The target is a bacterial MerR family transcriptional regulator.

Target sequence: MPGVDGGTGSADAPHIPDKMFYKISDAVSIAGVEAHVLRYWETEFDELRPRKSQSGRRQYSRQDIENILEIKSLLYEEGFSISGAKKRLQKRKGVADGRDALIETLRHTKKGLKEILAILEV

Starting nanobody, numbered sequentially along the chain: QVQLQESGGGLVQPGGSLRLSCAASGSISSINFMGWYRQTPGNQRELVATINNKGITYYADSLKGRFTISRENAENTVYLQMNSLKPEDTAIYYCKYEYFTRRGQLLPYWGQGTQVTVSS

Modelled complex:
């Protein structure tokens, strides 16, 4: 009875609990982004449009949580401006094509090569 | 470089009112959020209220209805009107301005804080 665990948990992505709907407090806890920032992102990003319950509370879907995490990554990790992140997110949700993915890969490769070159020139 | 100065704190009786203001000095090209936080000894700073550059406000649930945040856009000044004050509102109140960098990071400026004491 070999317990074969072939998976390595190399994911650094935040854990998203399995729920039907997420409150704004859940989104804050999962994403590490304060509520007033999330409310602001709703006004900037069309892809983030949570439903409101009868009592007026926001109800985020799992897709909304994933969009929040992607927005955070684009802004804080990848260094996009708000307008750049809007365009990037719209391309992924509206029109997915391999050309845009290839271009992004080439940009990352170019950046990495430039960083290596800068190290070697020191 | 932005420096923030709070004013309007002090001692007030329960049921009284205070108006805090926070003014920024220095060159400010874009401020996305202005807000107030408060802190009691031994605790983390907690959000009181924010107002963003579109005029949208957010209040901590426990304070809704007694406190009103407003801003003067031309002067980048934020106000907190505090009514019906209770001893529980005793704290150091900090203003916080936040802005998005060109790279989309949200960075803060913090004021030095102003003491509000509600006591009979």
């Amino acid at each position: 009875m070999p317990g074969v665990d072939g998976g390595t948990g190399s994911a650094d992505a935040p854990h998203i609990p399995d729920k039907m709907f997420y409150k704004i407090s859940d989104a804050v806890s999962i994403a590490g982004v304060e509520a007033h920032v999330l409310r602001y992102w709703e006004t900037e990003f069309d892809e983030l449009r949570p439903r409101k319950s009868q009592s007026g509370r926001r109800q985020y879907s799992r897709q909304d949580i994933e969009n929040i995490l992607e927005i955070k990554s684009l802004l804080y990790e990848e260094g996009f401006s708000i307008s750049g992140a809007k365009k990037r997110l719209q391309k992924r949700k509206g029109v997915a094509d391999g050309r845009d993915a290839l271009i992004e890969t080439l940009r990352h490769t170019k950046k990495g090569l430039k960083e290596i070159l800068a190290i070697l020139e020191v | 470089q932005v420096q923030l100065q709070e004013s309007g704190g002090g001692l007030v009786q329960p049921g009284g009112s205070l108006r805090l203001s926070c003014a920024a000095s220095g060159s400010i090209s874009s401020i996305n959020f202005m807000g107030w936080y408060r802190q009691t000894p031994g605790n983390q700073r907690e959000l009181v209220a924010t107002i963003n550059n579109k005029g949208i406000t957010y209040y901590a649930d426990s304070l809704k209805g007694r406190f009103t945040i407003s801003r003067e856009n031309a002067e980048n000044t934020v106000y907190l009107q505090m009514n019906s004050l209770k001893p529980e509102d005793t704290a150091i109140y900090y203003c916080k301005y936040e802005y998005f960098t060109r790279r989309g990071q949200l960075l803060p400026y913090w004021g030095q804080g102003t003491q509000v004491t509600v006591s009979s």

Every structure here is computed rather than measured, as is every verdict on whether binding rises, falls or holds.

## Trial 1: T50Q+Y58M

Does T50Q+Y58M cost the starting design, our first baseline, any predicted binding?

Prediction: Yes, binding drops. In the binder's CDR2, T50 rests against target H36, while Y58 covers A35, H36 and R39 on the same helix. The variant cannot be placed reliably, so its contacts are unknown. Packing around target H36 may be disturbed, but neither mutation can be blamed individually.

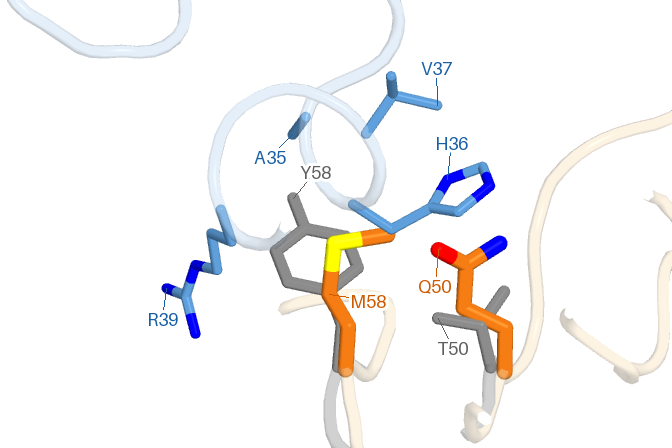
Y58M+T50Q laid onto the baseline's pose, with old side chains gray, new ones orange, and target A35, H36, V37 and R39 blue. Throughout, dashed lines are the polar contacts of just the one model drawn; the discussion ignores those that don't recur across predictions.

## Trial 2: F100S

What is the impact of F100S on predicted binding strength?

Prediction: It decreases. The binder's F100, in CDR3, lies against target Y40 and I82. Serine is far too small to replace that ring, and the variant has no dependable pose. Losing the hydrophobic contact is the likely cause.

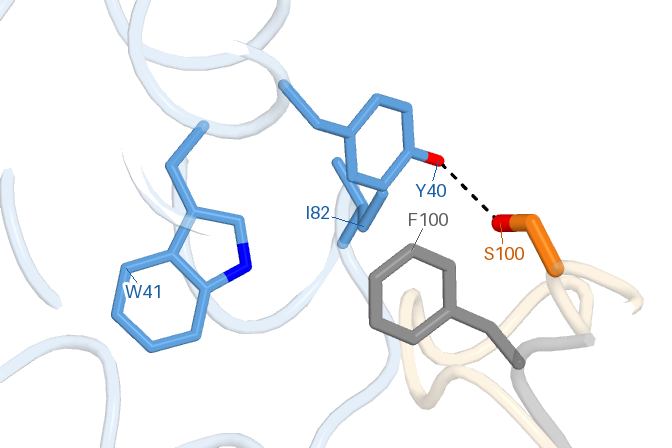
F100S with target Y40, W41 and I82.

## Trial 3: F33Y

Could F33Y boost the binder's predicted affinity?

Prediction: No, it likely reduces it. The binder's F33, in CDR1, nestles against target H36, V37 and Y40. Tyrosine keeps the ring and adds only a hydroxyl, yet the variant's placement becomes uncertain. The site may lack room for that hydroxyl, or a hydrogen-bond partner to offset its burial.

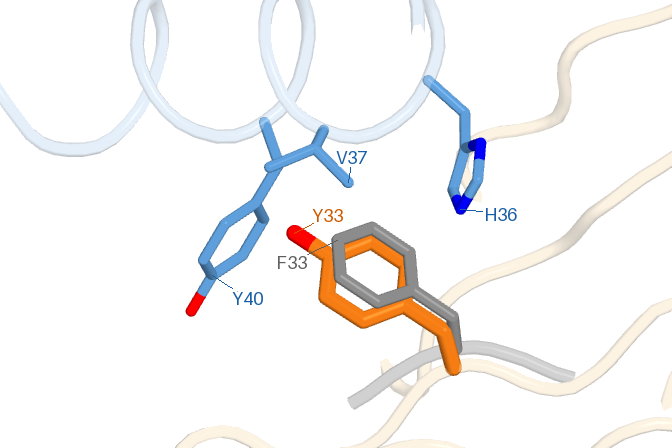
F33Y laid onto the baseline's pose, with target H36, V37 and Y40.

## Trial 4: T50L+K54T

Could you check whether the T50L+K54T version is predicted to bind better than the baseline?

Prediction: No, they are about on par. In CDR2, binder T50 touches target H36, and binder K54 packs against and hydrogen-bonds to target T43 while forming a salt bridge with target E44. Leucine adds hydrophobic bulk, and threonine cannot make a salt bridge. Without a trustworthy pose, we cannot tell whether the effects are both small or cancel out. The baseline stays.

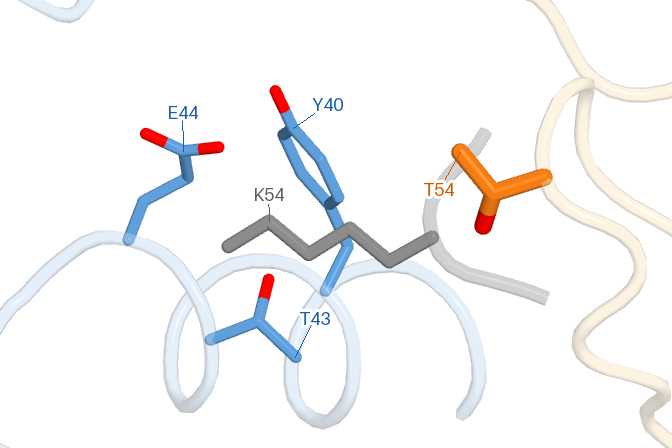
K54T with target Y40, T43 and E44.

## Trial 5: L106I

Does the L106I variant retain less predicted affinity than the baseline?

Prediction: Yes, it retains less. The binder's L106, in CDR3, only grazes target V37 and Y76, and the variant yields no reliable pose. Such faint contacts do not explain the loss. Isoleucine branches closer to the backbone, which might alter the loop's shape.

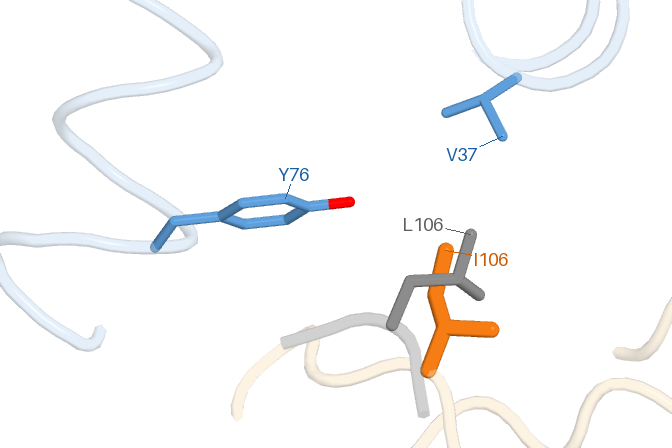
L106I with target V37 and Y76.

## Trial 6: K96N+Q105V

Is predicted binding enhanced by K96N+Q105V?

Prediction: No, it is diminished. In CDR3, binder K96 forms a salt bridge with target E34, while binder Q105 just brushes target L75 and Y76. Neutral asparagine cannot keep that charge pairing, which is a plausible cost. However, the variant's pose is unresolved, and the valine may also contribute.

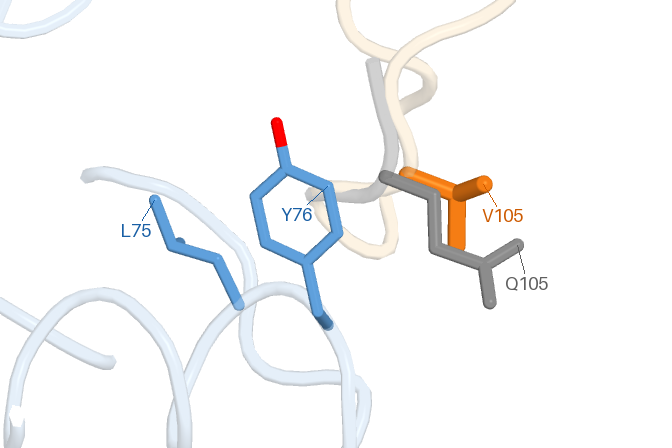
Q105V with target L75 and Y76.

## Trial 7: R102S

Does R102S cost us anything in predicted binding?

Prediction: No, binding roughly holds. The binder's R102, in CDR3, skims target F80 and S81, and serine keeps only the faint contact with S81. Nearby, binder R103 loses its packing against target G79, and binder G104 its backbone hydrogen bond to target F80. The arginine at 102 appears dispensable, but with no gain the baseline stays.

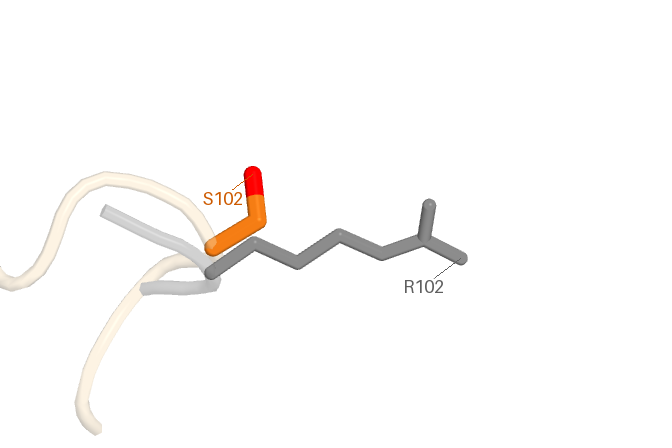
R102S, with no target residue close enough to be drawn.

## Trial 8: Y58P

Identify the impact of Y58P on predicted binding strength.

Prediction: Binding strength decreases. Proline replaces the CDR2 tyrosine that spans target A35, H36 and R39, and no convincing pose emerges. Proline has little reach, restricts the backbone and lacks an amide hydrogen, so it may both forfeit packing and distort the binder's strand.

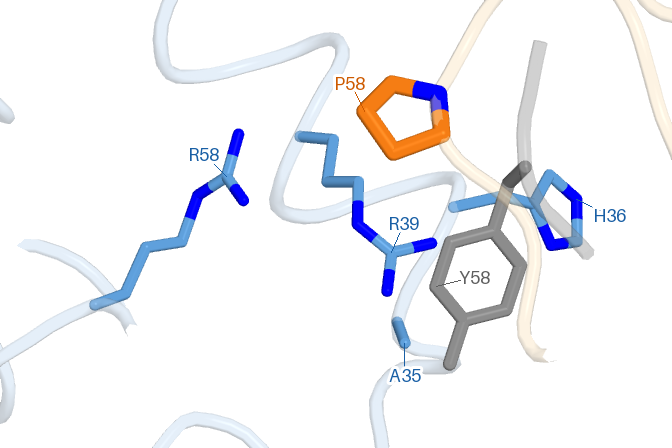
Y58P with the target's A35, H36, R39 and R58.

## Trial 9: F33E+R103Q

Could F33E+R103Q raise predicted affinity for the target?

Prediction: No, it likely lowers it. Glutamate puts a charge where the binder's F33 ring meets target H36, V37 and Y40, while glutamine replaces CDR3's R103, which leans on target G79. The new contacts cannot be established. F33E is the likelier culprit, since even tyrosine fares poorly there, but this pair does not isolate it.

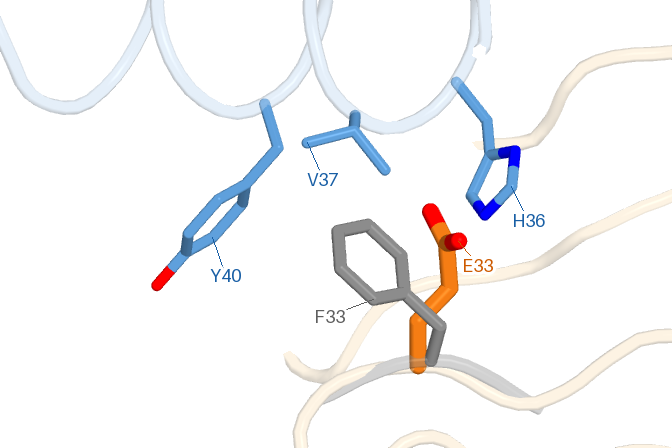
F33E laid onto the baseline's pose, with target H36, V37 and Y40.

## Trial 10: I56Y+Y58V

Is the I56Y+Y58V version expected to be a better binder than the baseline?

Prediction: No, it is a poorer one. In CDR2, binder I56 makes only glancing contact with target T43, whereas binder Y58 covers target A35, H36 and R39. The variant has no reliable placement. Valine may be too short to reach the helix, or the new tyrosine may crowd its surroundings.

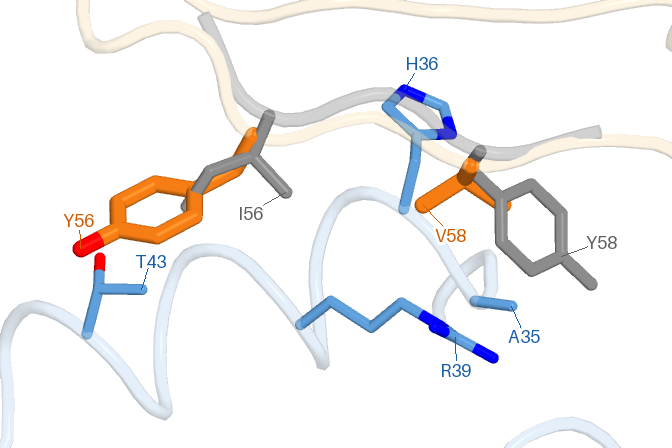
I56Y+Y58V with target A35, H36, R39 and T43.

## Trial 11: N53L+E98M

Is the N53L+E98M variant predicted to retain less affinity than the baseline?

Prediction: Yes, it retains less. Binder N53, in CDR2, hardly reaches target Y40. Binder E98, in CDR3, hydrogen-bonds to target H36 but also sits near the like charge of target E34. Methionine removes the repulsion along with the carboxylate that makes the bond. The bond may matter more, although the uncertain pose and the accompanying N53L leave this open.

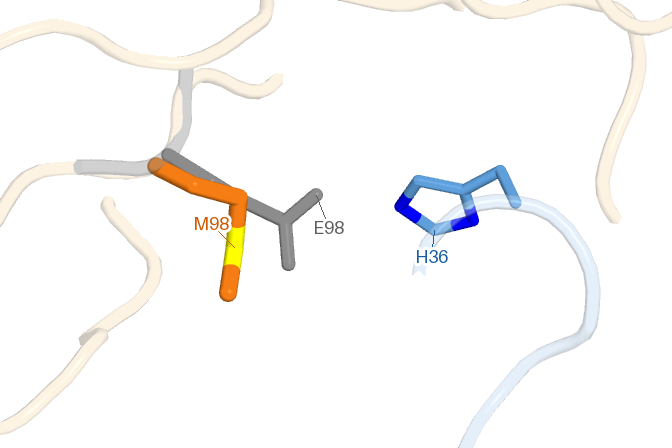
E98M laid onto the baseline's pose, with target H36.

## Trial 12: F100Y

Does F100Y enhance predicted binding to the target?

Prediction: Yes, greatly. The binder's Y100 keeps phenylalanine's contacts with target Y40 and I82, adds packing against target L75 and Y76, and hydrogen-bonds to target W41 and Y76. The site apparently suits an aromatic ring with a polar tip, for which it supplies partners.

The rest of the interface adjusts too. Binder I31 now packs against target Y40 and I82, and binder I56 against target T43. Binder K54 and R103 lose their packing against target T43 and G79, respectively. F100Y is carried forward as the new baseline.

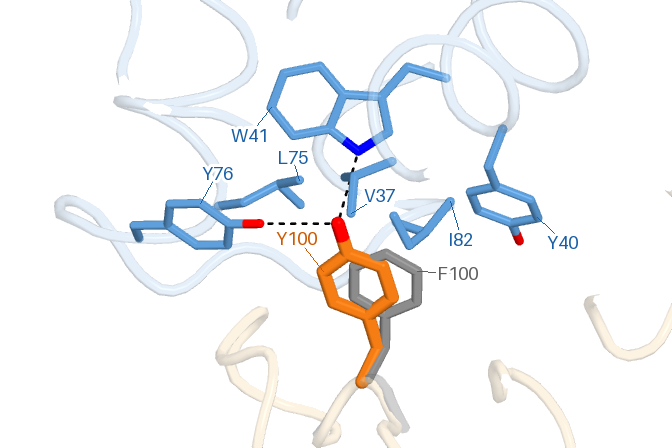
F100Y with target V37, Y40, W41, L75, Y76 and I82.

## Trial 13: Y58R

Does Y58R cost the new baseline any predicted binding?

Prediction: Yes, a great deal. Binder Y58 still lies across target A35, H36 and R39, and with arginine in its place the pose is no longer dependable. Arginine is long enough, but it would bring a positive charge beside target R39. Repulsion and poorer nonpolar packing are reasonable explanations.

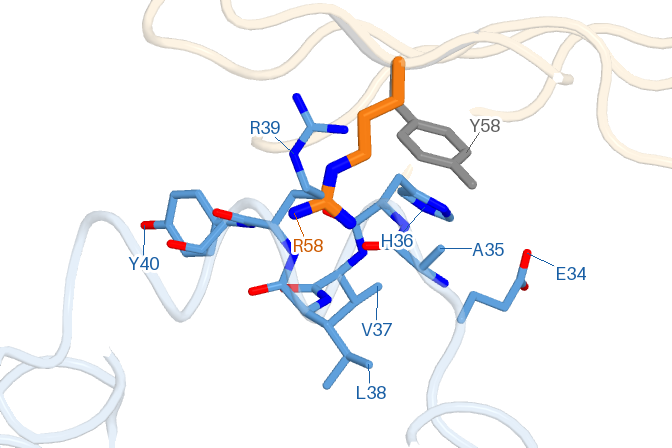
Y58R laid onto the baseline's pose, with the target stretch from E34 to Y40.

## Trial 14: Y100D+Q105E

How does Y100D+Q105E affect predicted binding strength?

Prediction: It decreases sharply. Binder Y100 packs against target Y40, L75, Y76 and I82 and hydrogen-bonds to target W41 and Y76, whereas binder Q105 merely grazes target Y76. The variant cannot be positioned with confidence. A short, charged aspartate probably leaves this largely hydrophobic site unfilled, consistent with F100S, though the second negative charge at 105 may add to the loss.

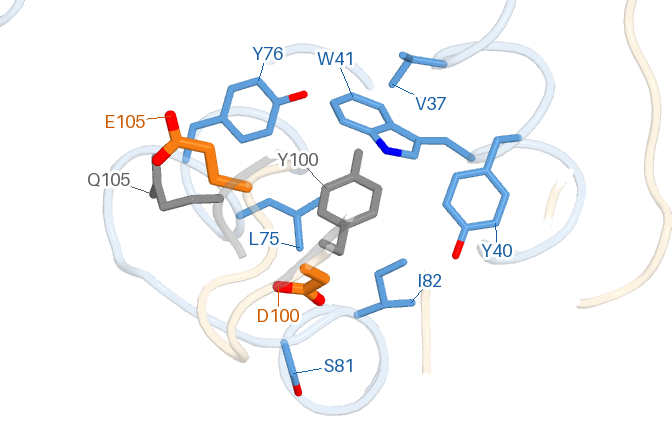
Y100D+Q105E with target V37, Y40, W41, L75, Y76, S81 and I82.

## Trial 15: Y58M+R102G

Could Y58M+R102G boost the binder's predicted affinity?

Prediction: Yes, it likely does. Binder M58 keeps tyrosine's packing against target A35 and H36 but gives up R39. Binder G102, like the arginine before it, only skims target G79, F80 and S81. Elsewhere, binder Y100 stops packing against target Y40.

These contacts do not explain the gain. Flexible, nonpolar methionine may fit the helix well, or glycine may let CDR3 relax, and neither is tested alone. Y58M also appears in the weaker variant of trial 1, but with T50Q and without F100Y, so its effect may depend on context. Both mutations are carried forward.

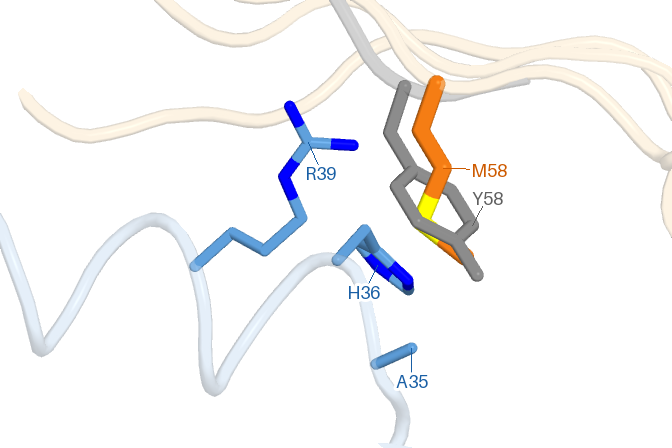
Y58M with target A35, H36 and R39.

## What this target wants

The best design is Y58M+F100Y+R102G. It is predicted to bind far better than the starting design, with moderate confidence in the modelled interface.

Final sequence: QVQLQESGGGLVQPGGSLRLSCAASGSISSINFMGWYRQTPGNQRELVATINNKGITMYADSLKGRFTISRENAENTVYLQMNSLKPEDTAIYYCKYEYYTGRGQLLPYWGQGTQVTVSS

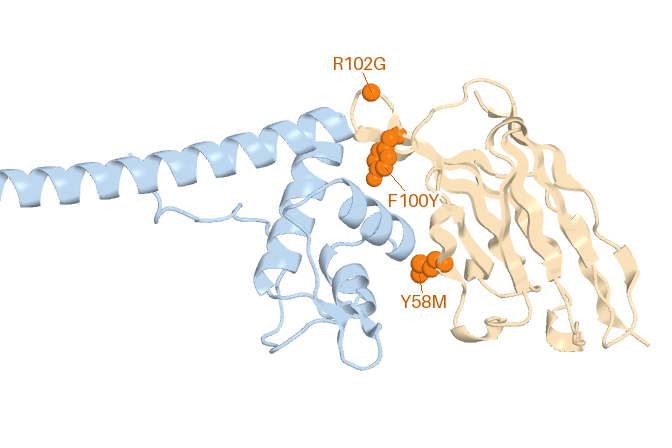
The final complex, with the target pale blue, the binder pale orange, and side chains that differ from the start as orange spheres.

Above all, the predictions favor tyrosine at binder position 100, where the ring packs against target L75, Y76 and I82 and hydrogen bonds reach target W41 and Y76. They also favor nonpolar cover for the target helix spanning A35 to Y40. Binder F33 lies against its H36, V37 and Y40, and binder I31 bridges target Y40 and I82. Binder position 58 seems to need an uncharged side chain with some reach, such as methionine or tyrosine, against target A35 and H36.

Target H36 also meets the binder's small T50 and hydrogen-bonds to binder E98. Binder K54 pairs with target T43 and E44, and binder G104 makes a backbone hydrogen bond to target F80, though variants that replace K54 or lose the G104 bond come out about level. Binder position 102 can do without a large side chain. The K96 salt bridge to target E34 is not among the final contacts, so its importance is uncertain.

The predictions argue against serine at binder position 100, tyrosine at 33, proline or arginine at 58, and isoleucine at 106. On the weaker evidence of paired mutations, they also discourage acidic residues at binder positions 33 and 100, and replacing binder E98 with a nonpolar side chain.